# Reading a Basic, Helical Epitope: Lecture Notes on an Antibody Interface

The target is an XRE family transcriptional regulator from bacteria, a family that typically binds DNA through a helix-turn-helix domain. The binder is an antibody Fv, one heavy and one light variable domain, and residues are numbered sequentially along each chain.

The site poses a mixed chemical problem. It is rich in positive charge (K6, R9, K12, K13, K17, R27), yet acidic E18 and E21 lie among those bases. Between the charges are greasy patches, L10, M14 and L22, and at one edge sits a polar and aromatic stretch, S53 and F54. A binder must answer each feature with suitable chemistry.

Structures and outcomes alike were computed, the outcomes from scores of the modelled interface, and nothing was measured at the bench.

Target sequence: MRKWLKNMRLNKKMTQKELAELAGISRSTYAMIENGQRNPSVEVAKRIANVLSFDWTYFFEDKCHISCIATA

Starting design, heavy then light: VH: EVKLEESGGGLVQPGGSMKLSCVASGFDFSEYFMNWVRQSPEKGLEWVAEIYNKEDDFGTHYAESVKGRFTISRDDSKSSVYLQMNNLRPEDTGIYYCTRTEYRLLAYWGQGTLVTVSA VL: DIVLTQSPASLAVSLGQRATISCRASESVTEMNNNYLNWFQQKPGQPPKLLIYSASNLASGVPARFSGSGSGTDFSLNIHPMEEDDIAMYFCQQDLEIPTTFGGGTKLEIK

In the starting model, heavy-chain acids faced the bases: E31 and E55 paired with target R27, E50 with K13, D56 with R9 and D57 with K6. Each design below was compared with the parent, meaning the best design so far.

## 1. Heavy Y52S + light Y36K

Heavy Y52, in CDR-H2, lay against target L10. Light Y36, in CDR-L1, lay against target K12. It was Y52S + Y36K that was evaluated, and the resulting binder was predicted to be far looser than the parent, which stayed in place. The model placed neither new side chain reliably. A likely reason is that small, polar serine covers L10 poorly, while lysine brings like charge towards K12; the pair cannot be separated.

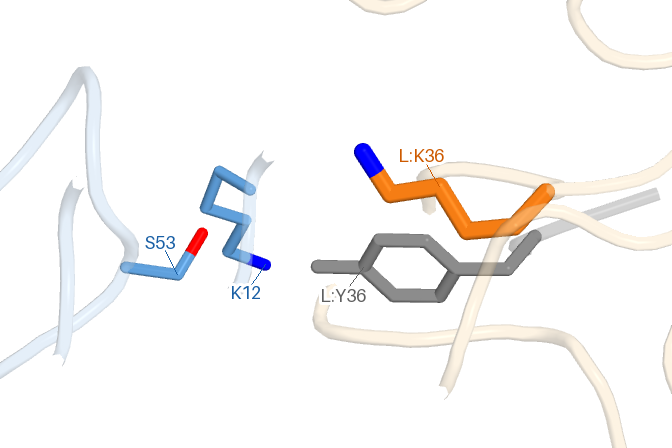
Close-up of light Y36K with target K12 and S53; the old side chain is gray, the new one orange and the target blue. Here and below, any dashes link polar atoms that lie close in one sampled model; the text goes by what most predictions agree on, which may be fewer bonds.

## 2. Heavy E31D + light Y36D

Heavy E31, in CDR-H1, formed a salt bridge with target R27; light Y36 still covered K12. Under E31D + Y36D, predicted binding to the target was about unchanged, and the parent was kept. D31 paired with target K17 instead of R27, D36 had only slight contact with K12, and light N33 gained a hydrogen bond to target N50. Keeping an acid among bases may explain the small net effect.

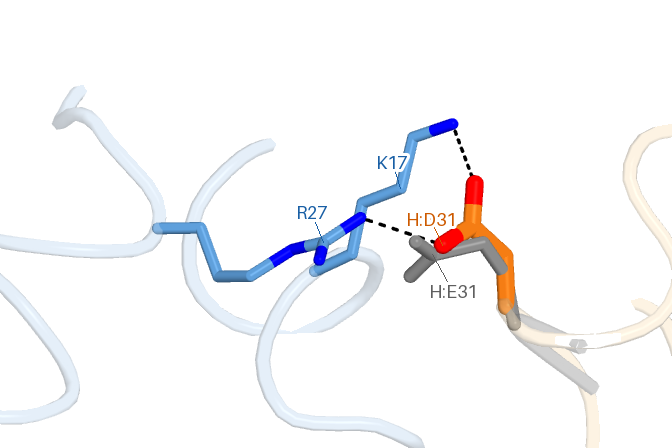
Close-up of heavy E31D with target K17 and R27.

## 3. Light M32S

Light M32, in CDR-L1, rested on target S53. I'd call M32S roughly neutral for predicted binding, so the parent did not change. S32 only grazed S53. Elsewhere, heavy E55 now lay against target R27 and light I98 against K13, which may have made up for the lost methionine contact.

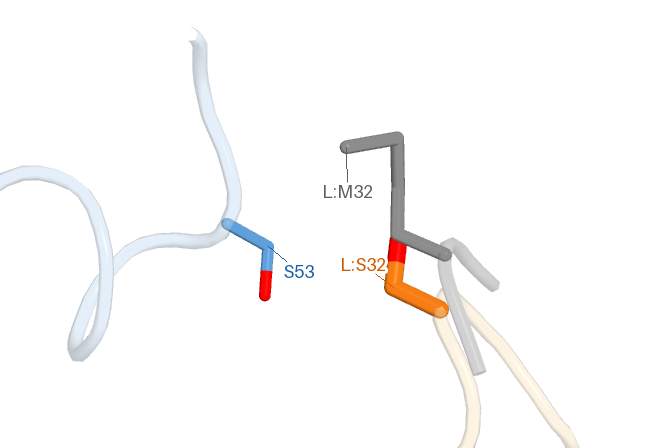
Close-up of light M32S with target S53.

## 4. Heavy D56Y + heavy E102N + light N34S

Heavy D56, in CDR-H2, paired with target R9 and touched L10, though it also sat near the like charge of target E34. Heavy E102, in CDR-H3, made slight contact with E18. Light N34, in CDR-L1, hydrogen-bonded to S53. It was this triple swap that was evaluated, and the binder was predicted to be far looser than the parent, which was retained. None of the new side chains had a dependable position. Losing the negative charge opposite R9 probably hurt, but the other two swaps may share the blame.

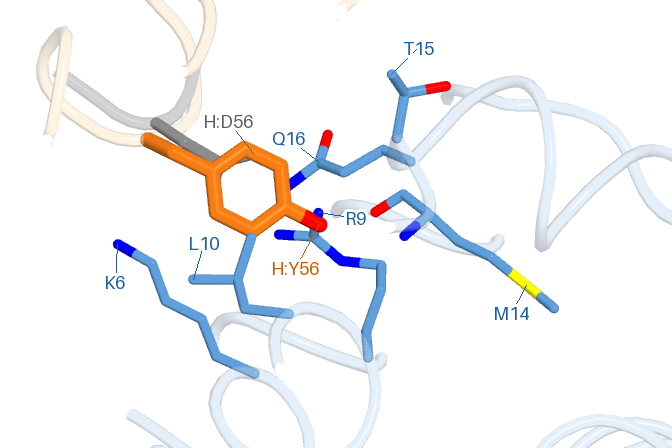
Close-up of heavy D56Y, laid onto the earlier design's pose, with target K6, R9, L10, M14, T15 and Q16.

## 5. Heavy Y32I + heavy F33L + heavy E102A

Heavy F33, in CDR-H1, covered target L10, K13, M14 and T15. Its neighbor Y32 lightly met T15 and E18, and E102 in CDR-H3 did the same with E18. Under Y32I + F33L + E102A, predicted binding to the target was worse, and the parent stood. The new contacts could not be modelled with confidence. Leucine lacks phenylalanine's aromatic ring, which may matter at so central a position, but this design did not test F33L alone.

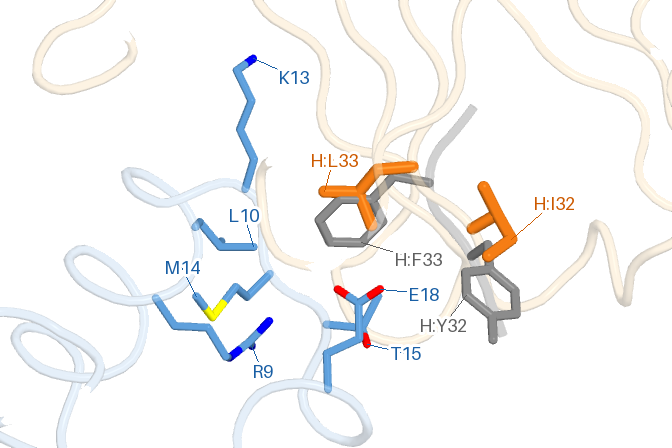
Close-up of heavy F33L and heavy Y32I with target R9, L10, K13, M14, T15 and E18.

## 6. Heavy R104G

Heavy R104, in CDR-H3, lay against target K13. I'd call R104G a predicted winner for binding the target, and it became the new parent. G104 kept only light contact with K12, K13, M14 and E18, while heavy E55 now covered part of R27 as well as pairing with it. With a single swap the inference is cleaner: removing a positive charge from beside target lysines probably relieved repulsion.

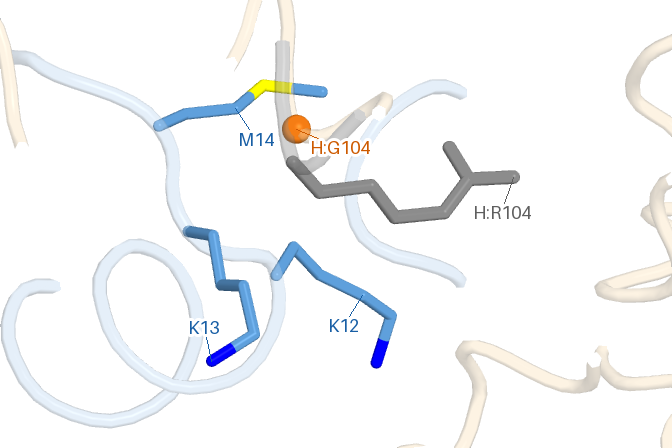
Close-up of heavy R104G with target K12, K13 and M14.

## 7. Heavy F33L + heavy E55Y

F33 still covered L10, K13, M14 and T15. Heavy E55, in CDR-H2, both touched target R27 and formed a salt bridge with it. It was F33L + E55Y that was evaluated, and the resulting binder was predicted to be far looser than the parent, so the R104G design remained. Neither new residue had a trustworthy placement. Tyrosine cannot supply the negative charge that E55 offered R27, a plausible cost on top of whatever F33L contributed.

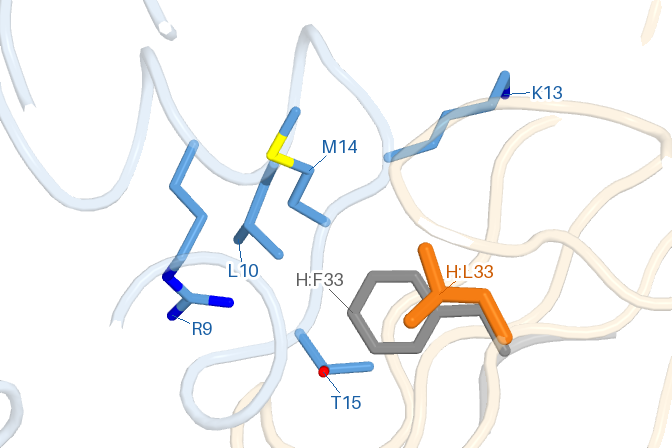
Close-up of heavy F33L, laid onto the earlier design's pose, with target R9, L10, K13, M14 and T15.

## 8. Heavy E55D + light E31Q

Heavy E55 was paired with R27 as before. Light E31, in CDR-L1, formed a salt bridge with target K12, and also touched S53 and hydrogen-bonded to it through its own backbone. Under E55D + E31Q, predicted binding to the target was better, and the double swap became the new parent. D55 kept the salt bridge and now touched Q16. Q31 exchanged its salt bridge for a hydrogen bond to K12 and kept its S53 contacts. The swaps conserved much of the interface, but the contacts do not show why it improved, or which swap helped.

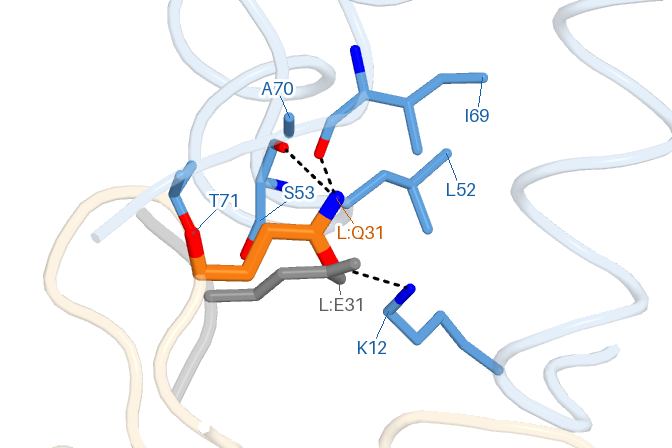
Close-up of light E31Q with target K12, L52, S53, I69, A70 and T71.

## 9. Light M32S, on the new parent

In this parent, light M32 covered both S53 and F54 of the target. I'd call M32S a predicted loser for binding the target this time, and the parent was kept. S32 still touched S53, and its side chain hydrogen-bonded to the S53 backbone, but the F54 contact was gone. Small, polar serine is probably a poor substitute for methionine beside an aromatic residue.

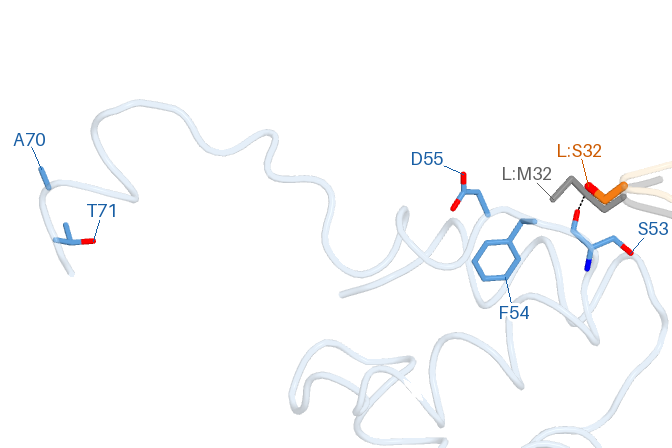
Close-up of light M32S with target S53, F54, D55, A70 and T71.

## 10. Heavy N53F + heavy Y103W + light M32L

Heavy N53, in CDR-H2, only skimmed target T15. Heavy Y103, in CDR-H3, covered E18 and L22, hydrogen-bonded to E21, and used its backbone to hydrogen-bond to E18. Light M32 lay on S53 and F54. It was this triple swap that was evaluated, and the binder was predicted to be far looser than the parent, which held. F53 did settle on T15, L32 kept both contacts, and heavy D57 gained a salt bridge with K6. W103 lost the bond to E21, and light L96 lost a backbone hydrogen bond to N11. These losses look too modest to explain so large a drop.

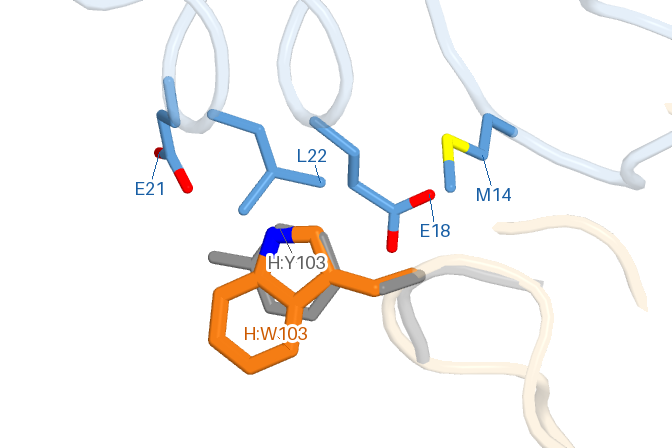
Close-up of heavy Y103W with target M14, E18, E21 and L22.

## 11. Heavy Y32P + heavy Y52D + heavy G104Q

Y32 had slight contact with T15 and E18, Y52 covered L10, and G104 lightly met K12, K13 and E18. Under Y32P + Y52D + G104Q, predicted binding to the target was far worse, and the parent was unchanged. The model gave no firm positions for the new residues. A charged aspartate is a poor match for greasy L10, one likely contributor among three.

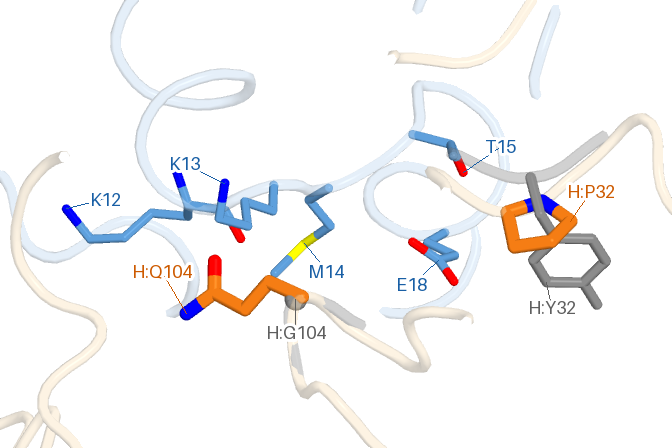
Close-up of heavy G104Q and heavy Y32P, laid onto the earlier design's pose, with target K12, K13, M14, T15 and E18.

## 12. Heavy Y52G + light I98M

Y52 again covered L10, and light I98, in CDR-L3, rested on target N11. I'd call Y52G + I98M a heavy predicted loser for binding the target, and the parent stayed. G52 made no lasting contact. M98 touched K13 and hydrogen-bonded to N11 through its backbone; heavy N35 gained a hydrogen bond to K13, while light N34 lost one to the N50 backbone. Glycine has no side chain with which to cover L10, a probable part of the cost.

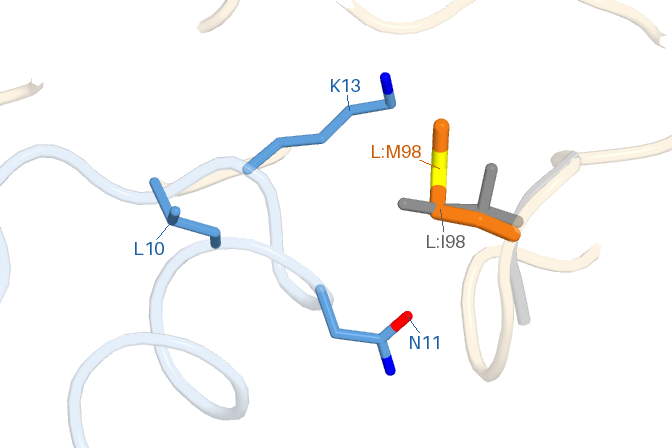
Close-up of light I98M with target L10, N11 and K13.

## 13. Light E97Q

Light E97, in CDR-L3, had no lasting contact with the target. It was E97Q that was evaluated, and the resulting binder was predicted to be about as tight as the parent, which was retained. Q97 made no lasting contact either, which fits the flat result.

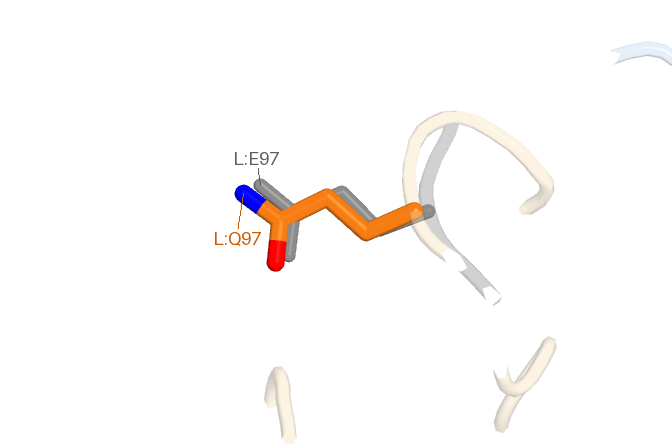
Close-up of light E97Q, with no target residue near enough to be drawn.

## 14. Heavy N53I + heavy T101I + heavy Y103F

N53 skimmed T15, T101 in CDR-H3 lay against K13, and Y103 held E18, E21 and L22 as described above. Under N53I + T101I + Y103F, predicted binding to the target was better, and this became the new parent. I53 settled on T15, while I101 had only slight contact with K13 and E18. F103 kept its backbone bond to E18 and covered E18, E21 and L22, without tyrosine's hydrogen bond to E21. G104 gained a backbone-to-backbone hydrogen bond with K13, and light I98 now lay on K13, though L96 lost its backbone bond to N11. Added greasy contact may have helped, but no single swap can take the credit.

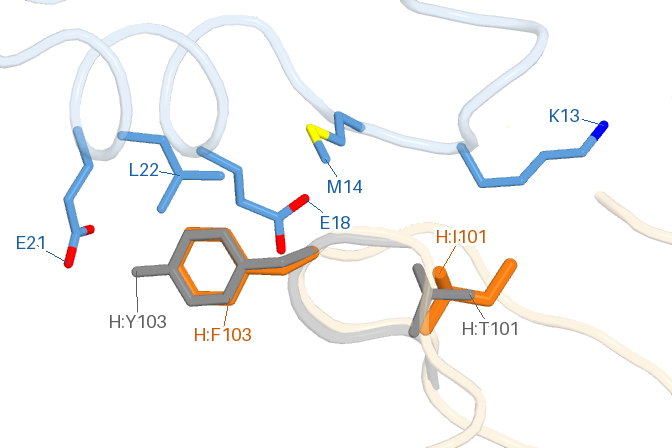
Close-up of heavy Y103F and heavy T101I with target K13, M14, E18, E21 and L22.

## 15. Light E97Q, on the new parent

E97 still had no lasting contact with the target. I'd call E97Q neutral for predicted binding once more, and the parent was kept. Q97 remained out of contact. Light Q31 gained a side-chain hydrogen bond to the S53 backbone and light I98 touched N11, but these shifts brought no clear benefit.

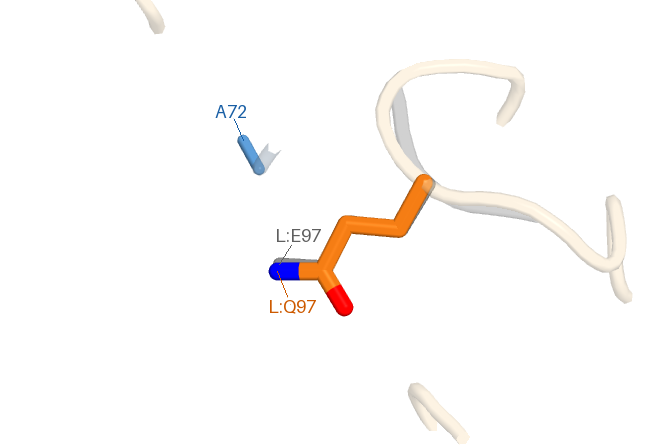
Close-up of light E97Q with target A72.

## 16. Heavy F33I + heavy D56H + light L96A

F33 covered L10, K13, M14 and T15; D56 paired with R9 and touched L10; light L96, in CDR-L3, had slight contact with K12. It was this triple swap that was evaluated, and the binder was predicted to be far looser than the parent, which stayed. I33 reached only K13, H56 kept L10 but lost the R9 salt bridge, and A96 was as marginal as L96. Y52 gained a hydrogen bond to the L10 backbone, while E50 and I98 lost contact with K13, and Q31 with S53. Lost aromatic cover and lost charge pairing are both plausible causes.

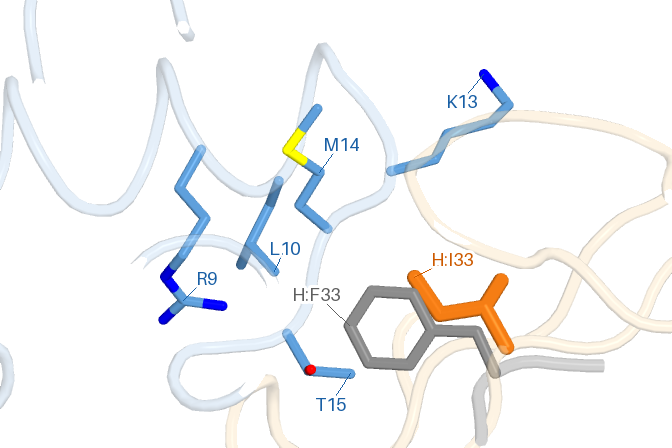
Close-up of heavy F33I with target R9, L10, K13, M14 and T15.

## The final design

The best design overall was the parent set by N53I + T101I + Y103F, which also carried R104G, E55D and light E31Q. It was predicted to bind far better than the starting design.

Final design, heavy then light: VH: EVKLEESGGGLVQPGGSMKLSCVASGFDFSEYFMNWVRQSPEKGLEWVAEIYIKDDDFGTHYAESVKGRFTISRDDSKSSVYLQMNNLRPEDTGIYYCTRIEFGLLAYWGQGTLVTVSA VL: DIVLTQSPASLAVSLGQRATISCRASESVTQMNNNYLNWFQQKPGQPPKLLIYSASNLASGVPARFSGSGSGTDFSLNIHPMEEDDIAMYFCQQDLEIPTTFGGGTKLEIK

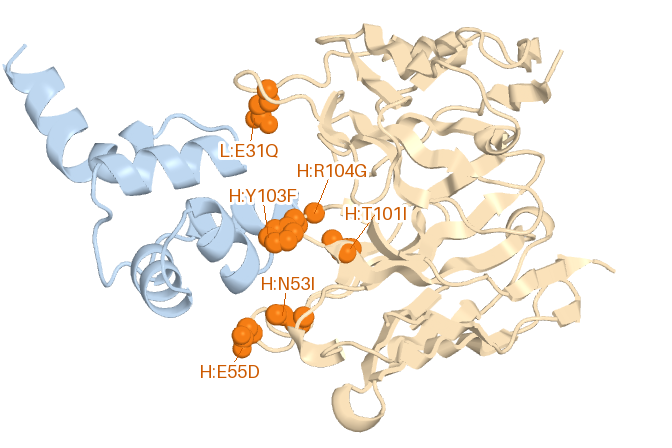
The whole final complex, with the target pale blue, the binder pale orange and the side chains that differ from the start shown as orange spheres.

## What this target wants from a binder

The predictions favor heavy-chain acids facing the bases: D55 for R27, D56 for R9, E50 for K13 and D57 for K6. Both swaps that took the acid from position 56 fell in much weaker designs, though always with companions. At heavy 31, aspartate in place of glutamate cost little.

They also favor aromatic residues at heavy 33 and 52, over L10 and its neighbors. Every replacement tried at either position came in a weaker design, again never alone. At heavy 103, phenylalanine appeared in an improved design and tryptophan in a much weaker one, so an aromatic of moderate size is the safer guess. Isoleucine at heavy 53 is promising but unproven by itself.

On the light chain, methionine at 32 suits S53 and F54; serine there was neutral at first and harmful later. Position 97 appears free to vary.

The clearest thing to avoid is positive charge beside K12 and K13, since R104G helped on its own. Small or charged residues over L10 also look unwise.